The target is an interferon lambda-3-like protein from marsupials (Metatheria), a relative of the antiviral type III interferons. Its binding site spans two helical segments and a long loop, and the binder is a helical miniprotein of 64 residues.

Target sequence: MTAPNNLVMLFSVLMSGVISKPLIPTPTHLPTQRSCQISQFKSLSPREMEAFKVAKDTYEESMLQTERKCSSKFFHRNWDLRQLPLSDRPRVLKAELYLTLEVLKAMDNPDLERVLAQPLQTLSHINQEIQSCVTPLPSRGYKLPGRLKHWLHRLSESRKMESQGCLEASVMLNLFRLLTQDLRCVAYGDLC

Starting binder: SERQEIANELRELKDFVAEFFDALLLTDLIYGGGGLADDIYWGLHDTRDHIRYPIYLMIKYLEQ

Predicted complex (target, then binder):
Amino acid sequence: MTAPNNLVMLFSVLMSGVISKPLIPTPTHLPTQRSCQISQFKSLSPREMEAFKVAKDTYEESMLQTERKCSSKFFHRNWDLRQLPLSDRPRVLKAELYLTLEVLKAMDNPDLERVLAQPLQTLSHINQEIQSCVTPLPSRGYKLPGRLKHWLHRLSESRKMESQGCLEASVMLNLFRLLTQDLRCVAYGDLC
Amino acid sequence: SERQEIANELRELKDFVAEFFDALLLTDLIYGGGGLADDIYWGLHDTRDHIRYPIYLMIKYLEQ
């Protein structure tokens, strides 16, 4: 008659205490290569989102007071971000952030400038992180998907093709799609 | 005045329309961006502005 239950209990306790990090390590590409840490932006804080809402509401109320004829919808795309290769998706967010920051910094509106201070700080922080998330294009053999290439080109031409007022309207209207859809999808990576 | 009272009620309606569509635009239900999600986002935004602008014009008319 033997009751080795104490050994089984000891193994169970030891195994439970040993497993404190459940993640299987993902091999890095190179020991010196830094990984993209955009995942910290899966959701913004309520305070950050409120600051963006205040800025949006302030701008949109002023917009009703002017008739604005803007013909271009240069942020629009008819493809799902998930249809891009995973490594190409951060380029969408990077391009949106660059244009948005440049246009908002160029605004000459004291009332809006006050409410944009926190939003600009948050956008700049995300923009700093996205820089490490875009892989360099290989110089040969790889081409961006054509629909991404055309969309990026359209964004790059927008400051030459659009008035400052229409640029402002476009970036403000795109802002919450950027924050709630594109940022989240890129931050979630292959789980998007 | 009756005109101002109607203008105030229209202002409340305009603000309600903004709040309603903004709630839809901020939902977590639309994910991934582009394609159908892009069509929904810009479509809701266009509809919000198409409703709000005539209300704004009516307020402006009543208060002139």
């Amino acid at each position: 008659m033997t009751a080795p239950n104490n050994l089984v209990m000891l193994f169970s306790v030891l195994m439970s205490g040993v497993i404190s990090k459940p993640l299987i390590p993902t091999p890095t590409h190179l020991p010196t290569q830094r990984s993209c840490q955009i995942s910290q932006f899966k959701s913004l804080s309520p305070r950050e989102m409120e600051a963006f809402k205040v800025a949006k509401d302030t701008y949109e109320e002023s917009m009703l007071q002017t008739e604005r004829k803007c013909s271009s919808k240069f942020f629009h795309r008819n493809w799902d971000l998930r249809q891009l290769p995973l490594s190409d998706r951060p380029r969408v967010l990077k391009a949106e952030l660059y244009l948005t920051l440049e246009v908002l910094k160029a605004m000459d509106n004291p009332d809006l400038e006050r409410v944009l201070a926190q939003p600009l700080q948050t956008l700049s922080h995300i923009n700093q992180e996205i820089q490490s998330c875009v892989t360099p294009l290989p110089s040969r053999g790889y081409k961006l998907p054509g629909r991404l290439k055309h969309w990026l080109h359209r964004l790059s031409e927008s400051r030459k093709m659009e008035s400052q007022g229409c640029l402002e309207a476009s970036v403000m209207l795109n802002l919450f799609r950027l924050l709630t859809q594109d940022l989240r999808c890129v931050a979630y990576g292959d789980l998007c | 005045s009756e005109r101002q009272e109607i203008a105030n009620e229209l202002r409340e309606l305009k603000d309600f329309v903004a709040e309603f569509f903004d709630a839809l635009l901020l939902t977590d239900l639309i994910y991934g961006g582009g394609g159908l999600a892009d069509d929904i986002y810009w479509g809701l935004h266009d509809t919000r502005d198409h409703i709000r602008y005539p209300i704004y014009l009516m307020i402006k008319y009543l208060e002139q």

On the target, one helical segment presents a charged run of K53, K56, D57, E60 and E61, followed by the nonpolar M63 and L64. The loop continues from T66 through H76 and beyond, and the other helical segment contributes L173, F176 and R177. All structures and binding effects described here come from computation, not from experiment. Each round makes one mutation in the current lead, which at first is the starting binder.

Round 1 changes K to I at position 14, in the binder's first helix, where the lysine forms a salt bridge with target E61. The mutation is expected to hurt binding and is dropped. The variant cannot be placed reliably on the target, so its contacts are unknown. Losing the positive charge plausibly matters all the more because binder D15 also sits near E61, and the two acids repel.

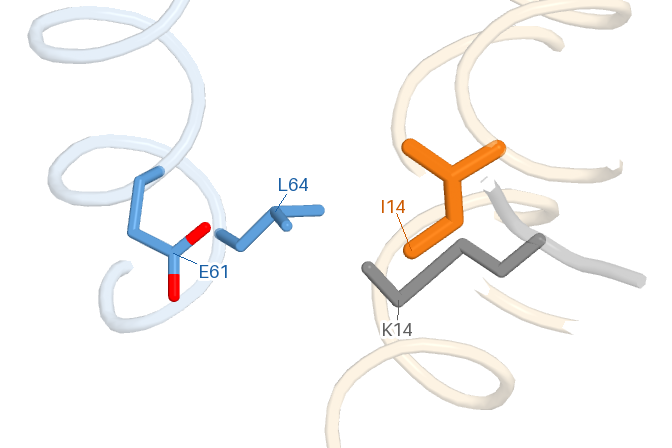
K to I at binder position 14 near target E61 and L64, with the old side chain gray, the new one orange and target residues blue. The close-ups each come from a single predicted structure, whose polar contacts are dashed; the text goes by what most predictions agree on, which may be fewer bonds.

Round 2 moves to the second helix with D to Q at position 38. The aspartate rests against target H76, hydrogen-bonds to the backbone of R77 and pairs with R177. This change is also expected to hurt, and D38 stays. No trustworthy model of the complex emerges, but a neutral glutamine cannot keep the salt bridge, and its extra length may spoil the backbone hydrogen bond.

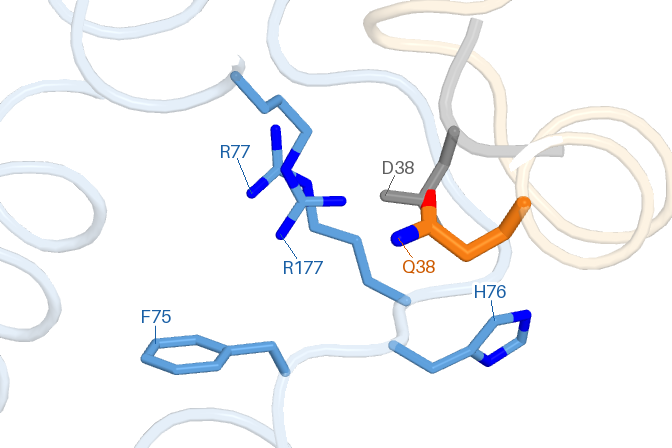
D to Q at position 38, with target F75, H76, R77 and R177.

In round 3 the mutation is Y to R at position 53, farther along the second helix, where the tyrosine lies against target L64. Arginine is expected to help, and this variant becomes the current lead. It hydrogen-bonds to the target backbone at L64 and T66 and leans on E67. Reaching the backbone where the helix gives way to loop may contribute, though the whole binder also shifts: its D38 gains contact with target R77, while its I30 and Y31 lose packing contacts.

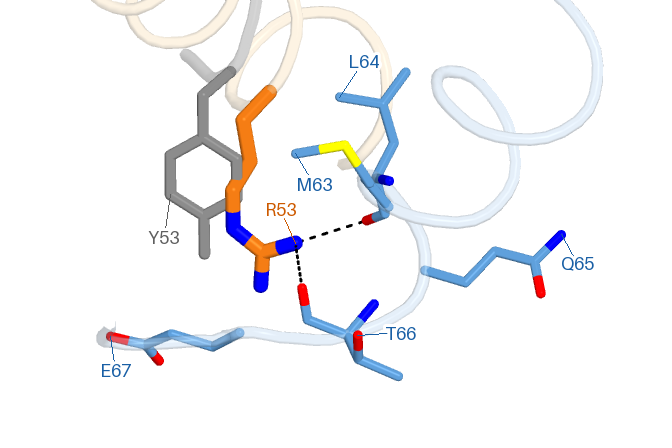
Y to R at position 53, beside target M63 through E67.

Round 4 tries W to L at position 42, a second-helix residue whose ring spans target F75, H76, L173 and N174. The swap is expected to hurt, so tryptophan is retained. Leucine touches only target K73 and L173, and as the binder shifts, its Y41 loses hold of target R177. The smaller side chain probably cannot bridge loop and helix as the indole does.

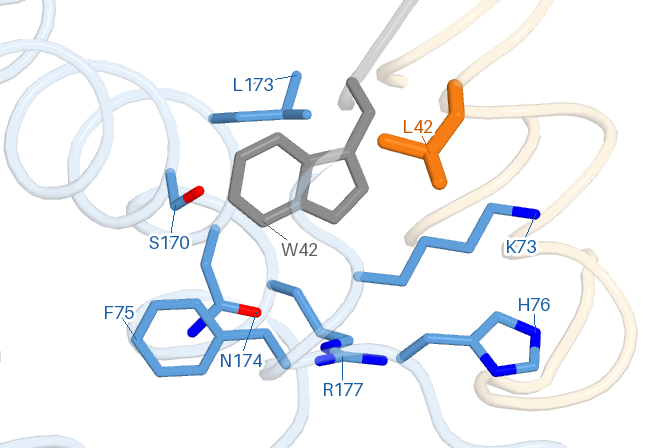
W to L at position 42, among target K73, F75, H76, L173 and N174.

Round 5 changes R to M at position 53, replacing the arginine that bonds to the backbone of target L64 and T66. This is expected to hurt badly, and the current lead stands. There is no dependable binding geometry to inspect. Methionine's side chain cannot donate hydrogen bonds and may be a poor neighbour for exposed backbone, though the size of the penalty remains unexplained.

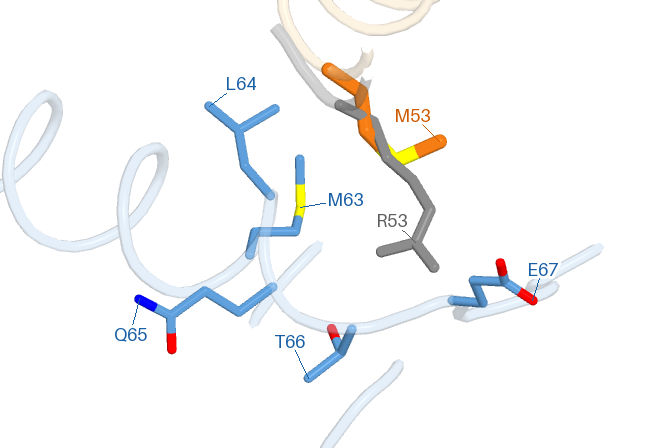
R to M at position 53, with target M63 through E67.

Next door, round 6 changes R to H at position 52, where the arginine lies along target L64. Histidine is expected to hurt and is not kept. It only grazes L64, and the binder settles differently, gaining a hydrogen bond from its H45 to the backbone of target L173 but losing the packing of its D38 against target R77. A short, rigid ring seems to lack the reach to cover the leucine.

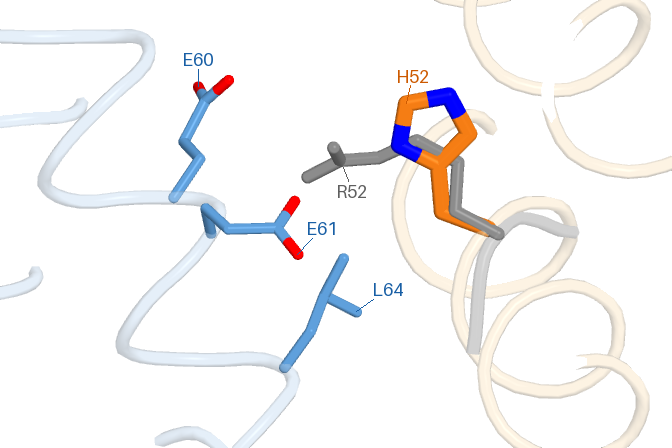
R to H at position 52, near target E60, E61 and L64.

Round 7 changes D to Y at position 49, a second-helix aspartate that only brushes target M63. The mutation is expected to help a great deal, and it joins R53 in the current lead. Tyrosine fits against target M63, L64 and R68 and hydrogen-bonds to the backbone of T66 and R68. Elsewhere, binder R52 gains a salt bridge with target E61, and binder H45 bonds to the backbone of target L173. The likely explanation is that the ring fills an underused nonpolar patch while its hydroxyl anchors the adjoining loop.

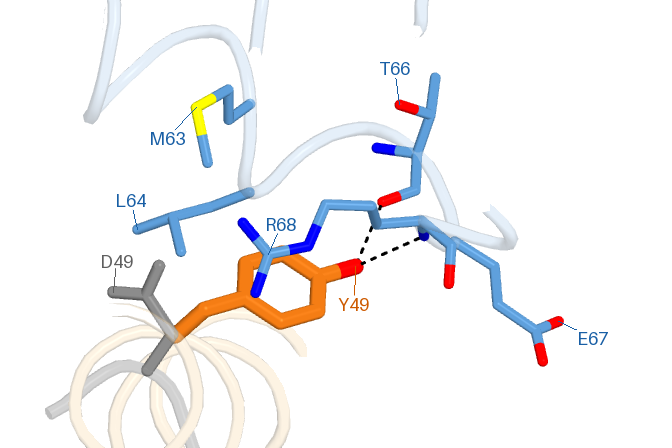
D to Y at position 49, with target M63, L64, T66, E67 and R68.

Back on the first helix, round 8 tests D to E at position 22. The aspartate forms salt bridges with target K53 and K56 but also sits near the acidic D57 and E60. Predicted binding hardly changes, and D22 remains. Glutamate keeps K56 and D57 as neighbours while losing both the attraction to K53 and the repulsion from E60, which may roughly cancel.

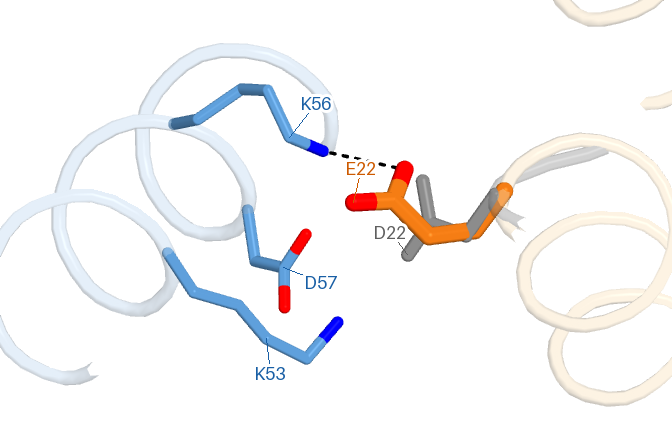
D to E at position 22, facing target K53, K56 and D57.

Round 9 changes R to G at position 53. In the current lead, this arginine bonds to the backbone of target L64 and T66 and lies against T66 and E67. Removing the side chain is expected to hurt, and the variant is set aside. Glycine scarcely reaches L64, and binder Y49 loses its hydrogen bond to T66. New salt bridges from binder R48 and R52 apparently do not compensate, and glycine's flexibility may also weaken the helix.

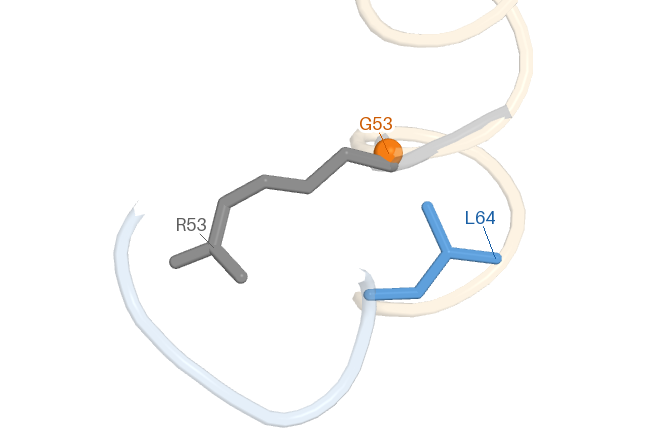
R to G at position 53 near target L64, with the old binder overlaid on the new pose.

Round 10 makes G to D at position 35, at the start of the second helix, where glycine skims target R77, N78 and W79. The expected effect is neutral, so the lead is unchanged. Aspartate does make contact with N78, but a small polar contact probably gains little over leaving those groups in water.

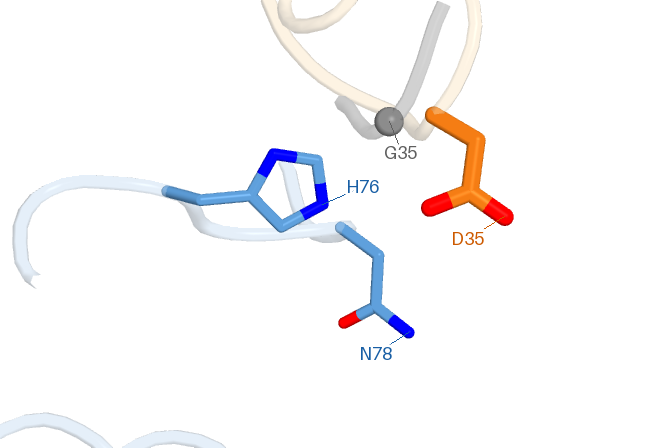
G to D at position 35 near target H76 and N78, with the old binder overlaid on the new pose.

With round 11 comes W to Y at position 42, where the indole now contacts target F75, L173 and N174. Tyrosine is expected to hurt and is passed over. It touches target K73, H76, L173 and R177 and hydrogen-bonds to N174, but F75 is lost, and binder L26 and Y31 give up contacts too. Tryptophan's broad nonpolar face may be worth more here than an added hydrogen bond.

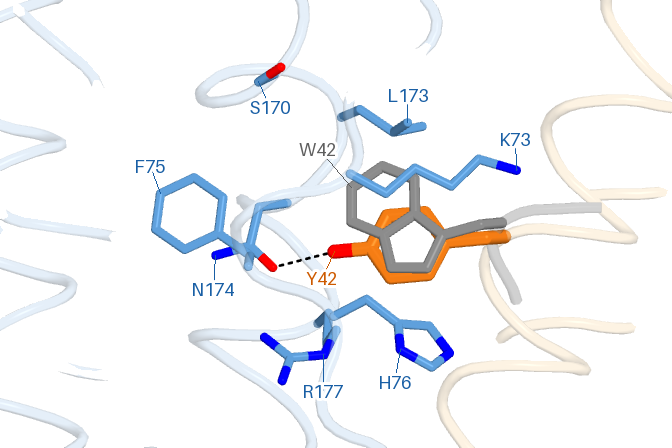
W to Y at position 42, among target K73, F75, H76, L173, N174 and R177.

Round 12 changes D to E at position 39, a second-helix residue with no consistent partner on the target. This is expected neither to help nor to hurt, and it is not adopted. Glutamate finds no partner either, although binder Y31 picks up target R82. Little effect makes sense for a swap that preserves charge outside the contact surface.

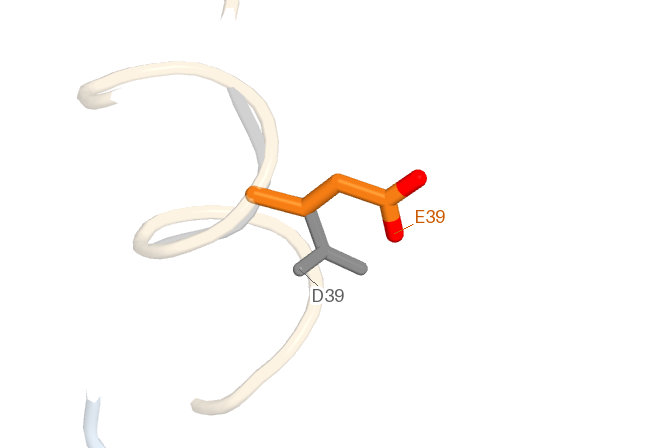
D to E at position 39, with the old binder overlaid on the new pose and no target residue close enough to draw.

In round 13 the change is R to K at position 48, on the second helix, where arginine pairs with target E60 and lies near the positive K56. Lysine is expected to help and is carried into the current lead. It has the same two neighbours, so the local contacts do not explain the gain. Small adjustments elsewhere may play a part: binder L26 meets target K56, and binder G35 forms a main-chain hydrogen bond with target N78, while binder D22 loses its bridge to target K53.

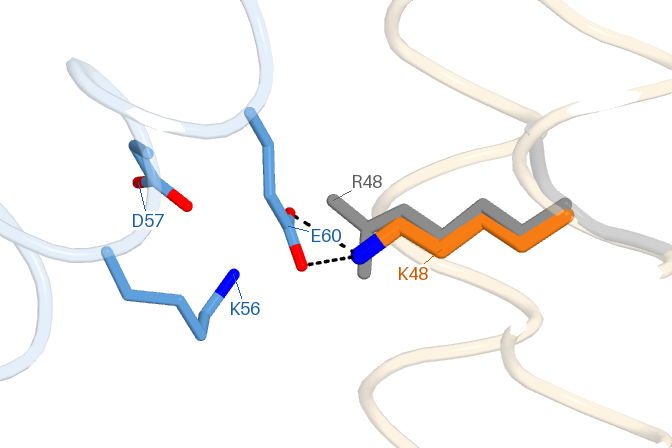
R to K at position 48, with target K56, D57 and E60.

Round 14 changes L to E at position 26, in the loop between the binder's helices, where leucine touches target K53, K56 and F176. Binding is predicted to stay about level, and leucine stays. Glutamate makes no lasting contact, and binder D38 loses a hydrogen bond to target H76. The leucine's contacts therefore seem to contribute little.

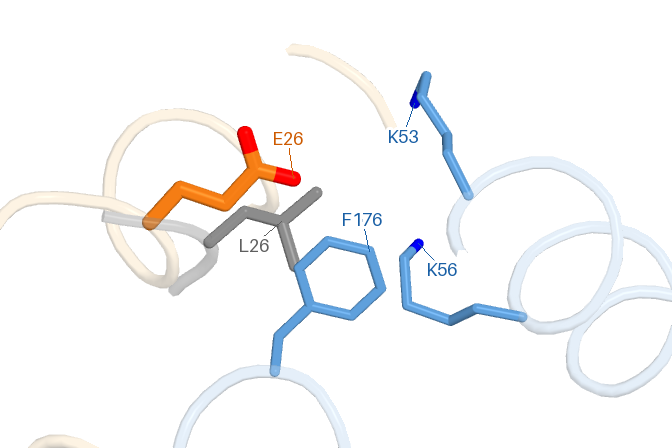
L to E at position 26, near target K53, K56 and F176.

Round 15 tests W to I at position 42, where the current lead's tryptophan covers target F75, H76, L173 and N174. The expectation is that this hurts, so the lead holds. Isoleucine retains only H76, and binder L26 comes away from the target. A small, beta-branched side chain probably leaves much of the indole's space empty.

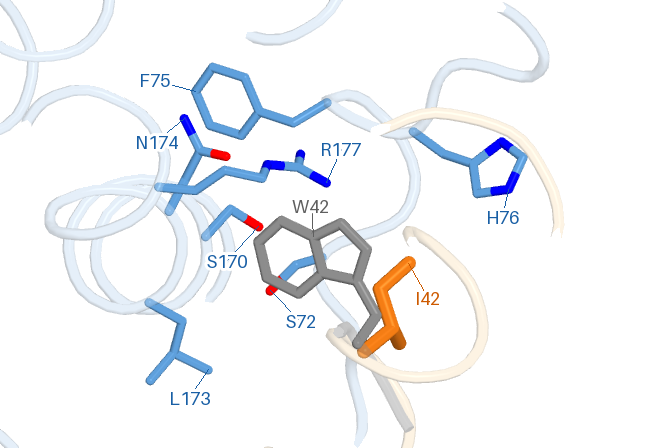
W to I at position 42, with target F75, H76, L173 and N174.

Round 16 repeats W to L at position 42, now in a binder carrying K48 and Y49, with the ring again on target F75, H76, L173 and N174. Here too leucine is expected to hurt, and it is discarded. It reaches only H76, and binder L26 again loses its contacts. A similar result in two backgrounds suggests that the need for a large ring is local to this site.

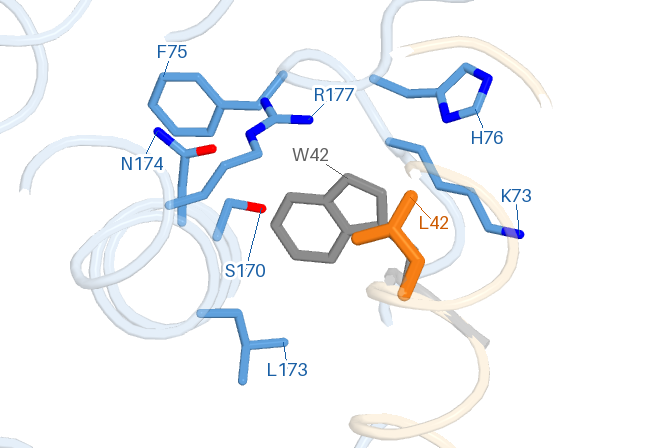
W to L at position 42, surrounded by target K73, F75, H76, L173, N174 and R177.

Round 17 changes I to L at position 30, a binder loop residue in glancing contact with target Q181. No appreciable change in binding is expected, and isoleucine is kept. Leucine has no regular partner, but binder L29 now engages target F176, R177 and Q181 as binder L26 lets go. The loop appears to trade one set of contacts for another of similar worth.

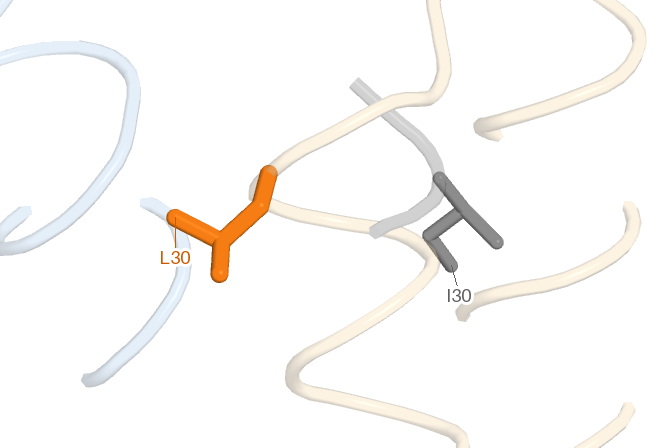
I to L at position 30, with the old binder overlaid on the new pose and no target residue near enough to show.

Round 18 makes R to S at position 53, replacing the arginine that bonds to the backbone of target L64 and T66 and rests on T66 and E67. The predicted effect is about neutral, and R53 remains. Serine makes only faint contact with L64. Binder Y49 loses its bond to T66 but gains target K69, and binder T27 and G33 gain hydrogen bonds while D38 and D46 lose polar contacts. These exchanges may balance out, and they suggest that arginine's hydrogen bonds are dispensable in this background.

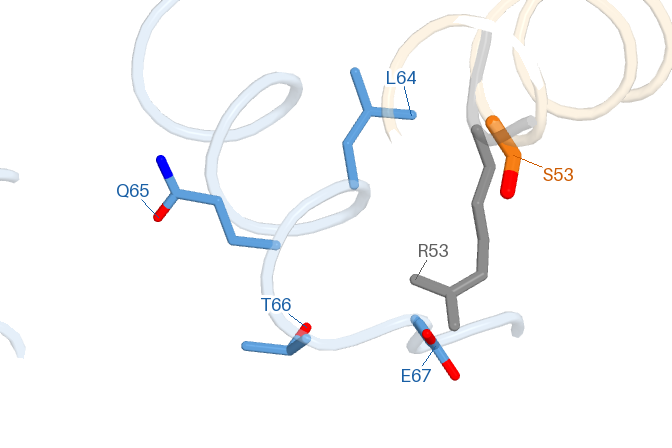
R to S at position 53, beside target L64, Q65, T66 and E67.

The best design overall carries Y to R at position 53, D to Y at position 49 and R to K at position 48. It is predicted to bind far better than the starting binder, and its interface is modelled with confidence.

Final binder: SERQEIANELRELKDFVAEFFDALLLTDLIYGGGGLADDIYWGLHDTKYHIRRPIYLMIKYLEQ

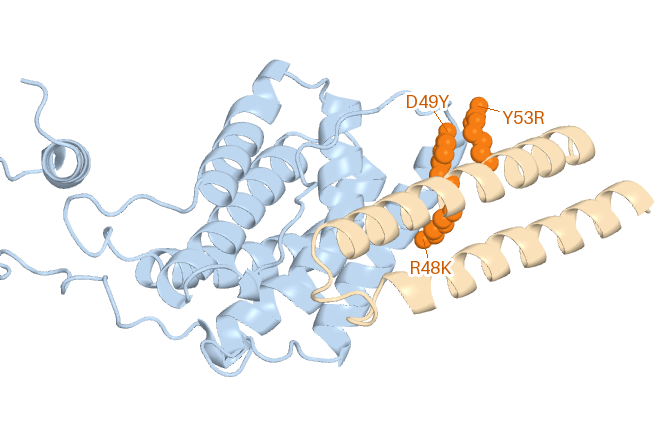
The final complex, with the target pale blue, the binder pale orange and the side chains that differ from the start as orange spheres.

The predictions favor a binder whose second helix carries the interface through two aromatic anchors. Tyrosine at position 49, the largest single gain, covers target M63 and L64 and bonds to the loop backbone. Tryptophan at position 42 spans target F75, H76, L173 and N174, and leucine, isoleucine and tyrosine all fall short of it. Binder Y41, H45 and Y56 also line the interface, though their contributions are untested.

Around these anchors, the models prefer matched charges of suitable length: aspartate at position 38 for target R177, lysine at 14 and arginine at 52 for target E61 and L64, and lysine over arginine at 48 for target E60. At position 53 they favor a polar side chain, with arginine ahead of tyrosine, glycine and especially methionine, and serine about equal once Y49 and K48 are present. The substitutions tried at binder positions 22, 26, 30, 35 and 39 make little predicted difference. The changes to avoid, by these predictions, are shrinking W42, shortening R52, neutralizing K14 or D38, and placing a hydrophobic residue or glycine at position 53.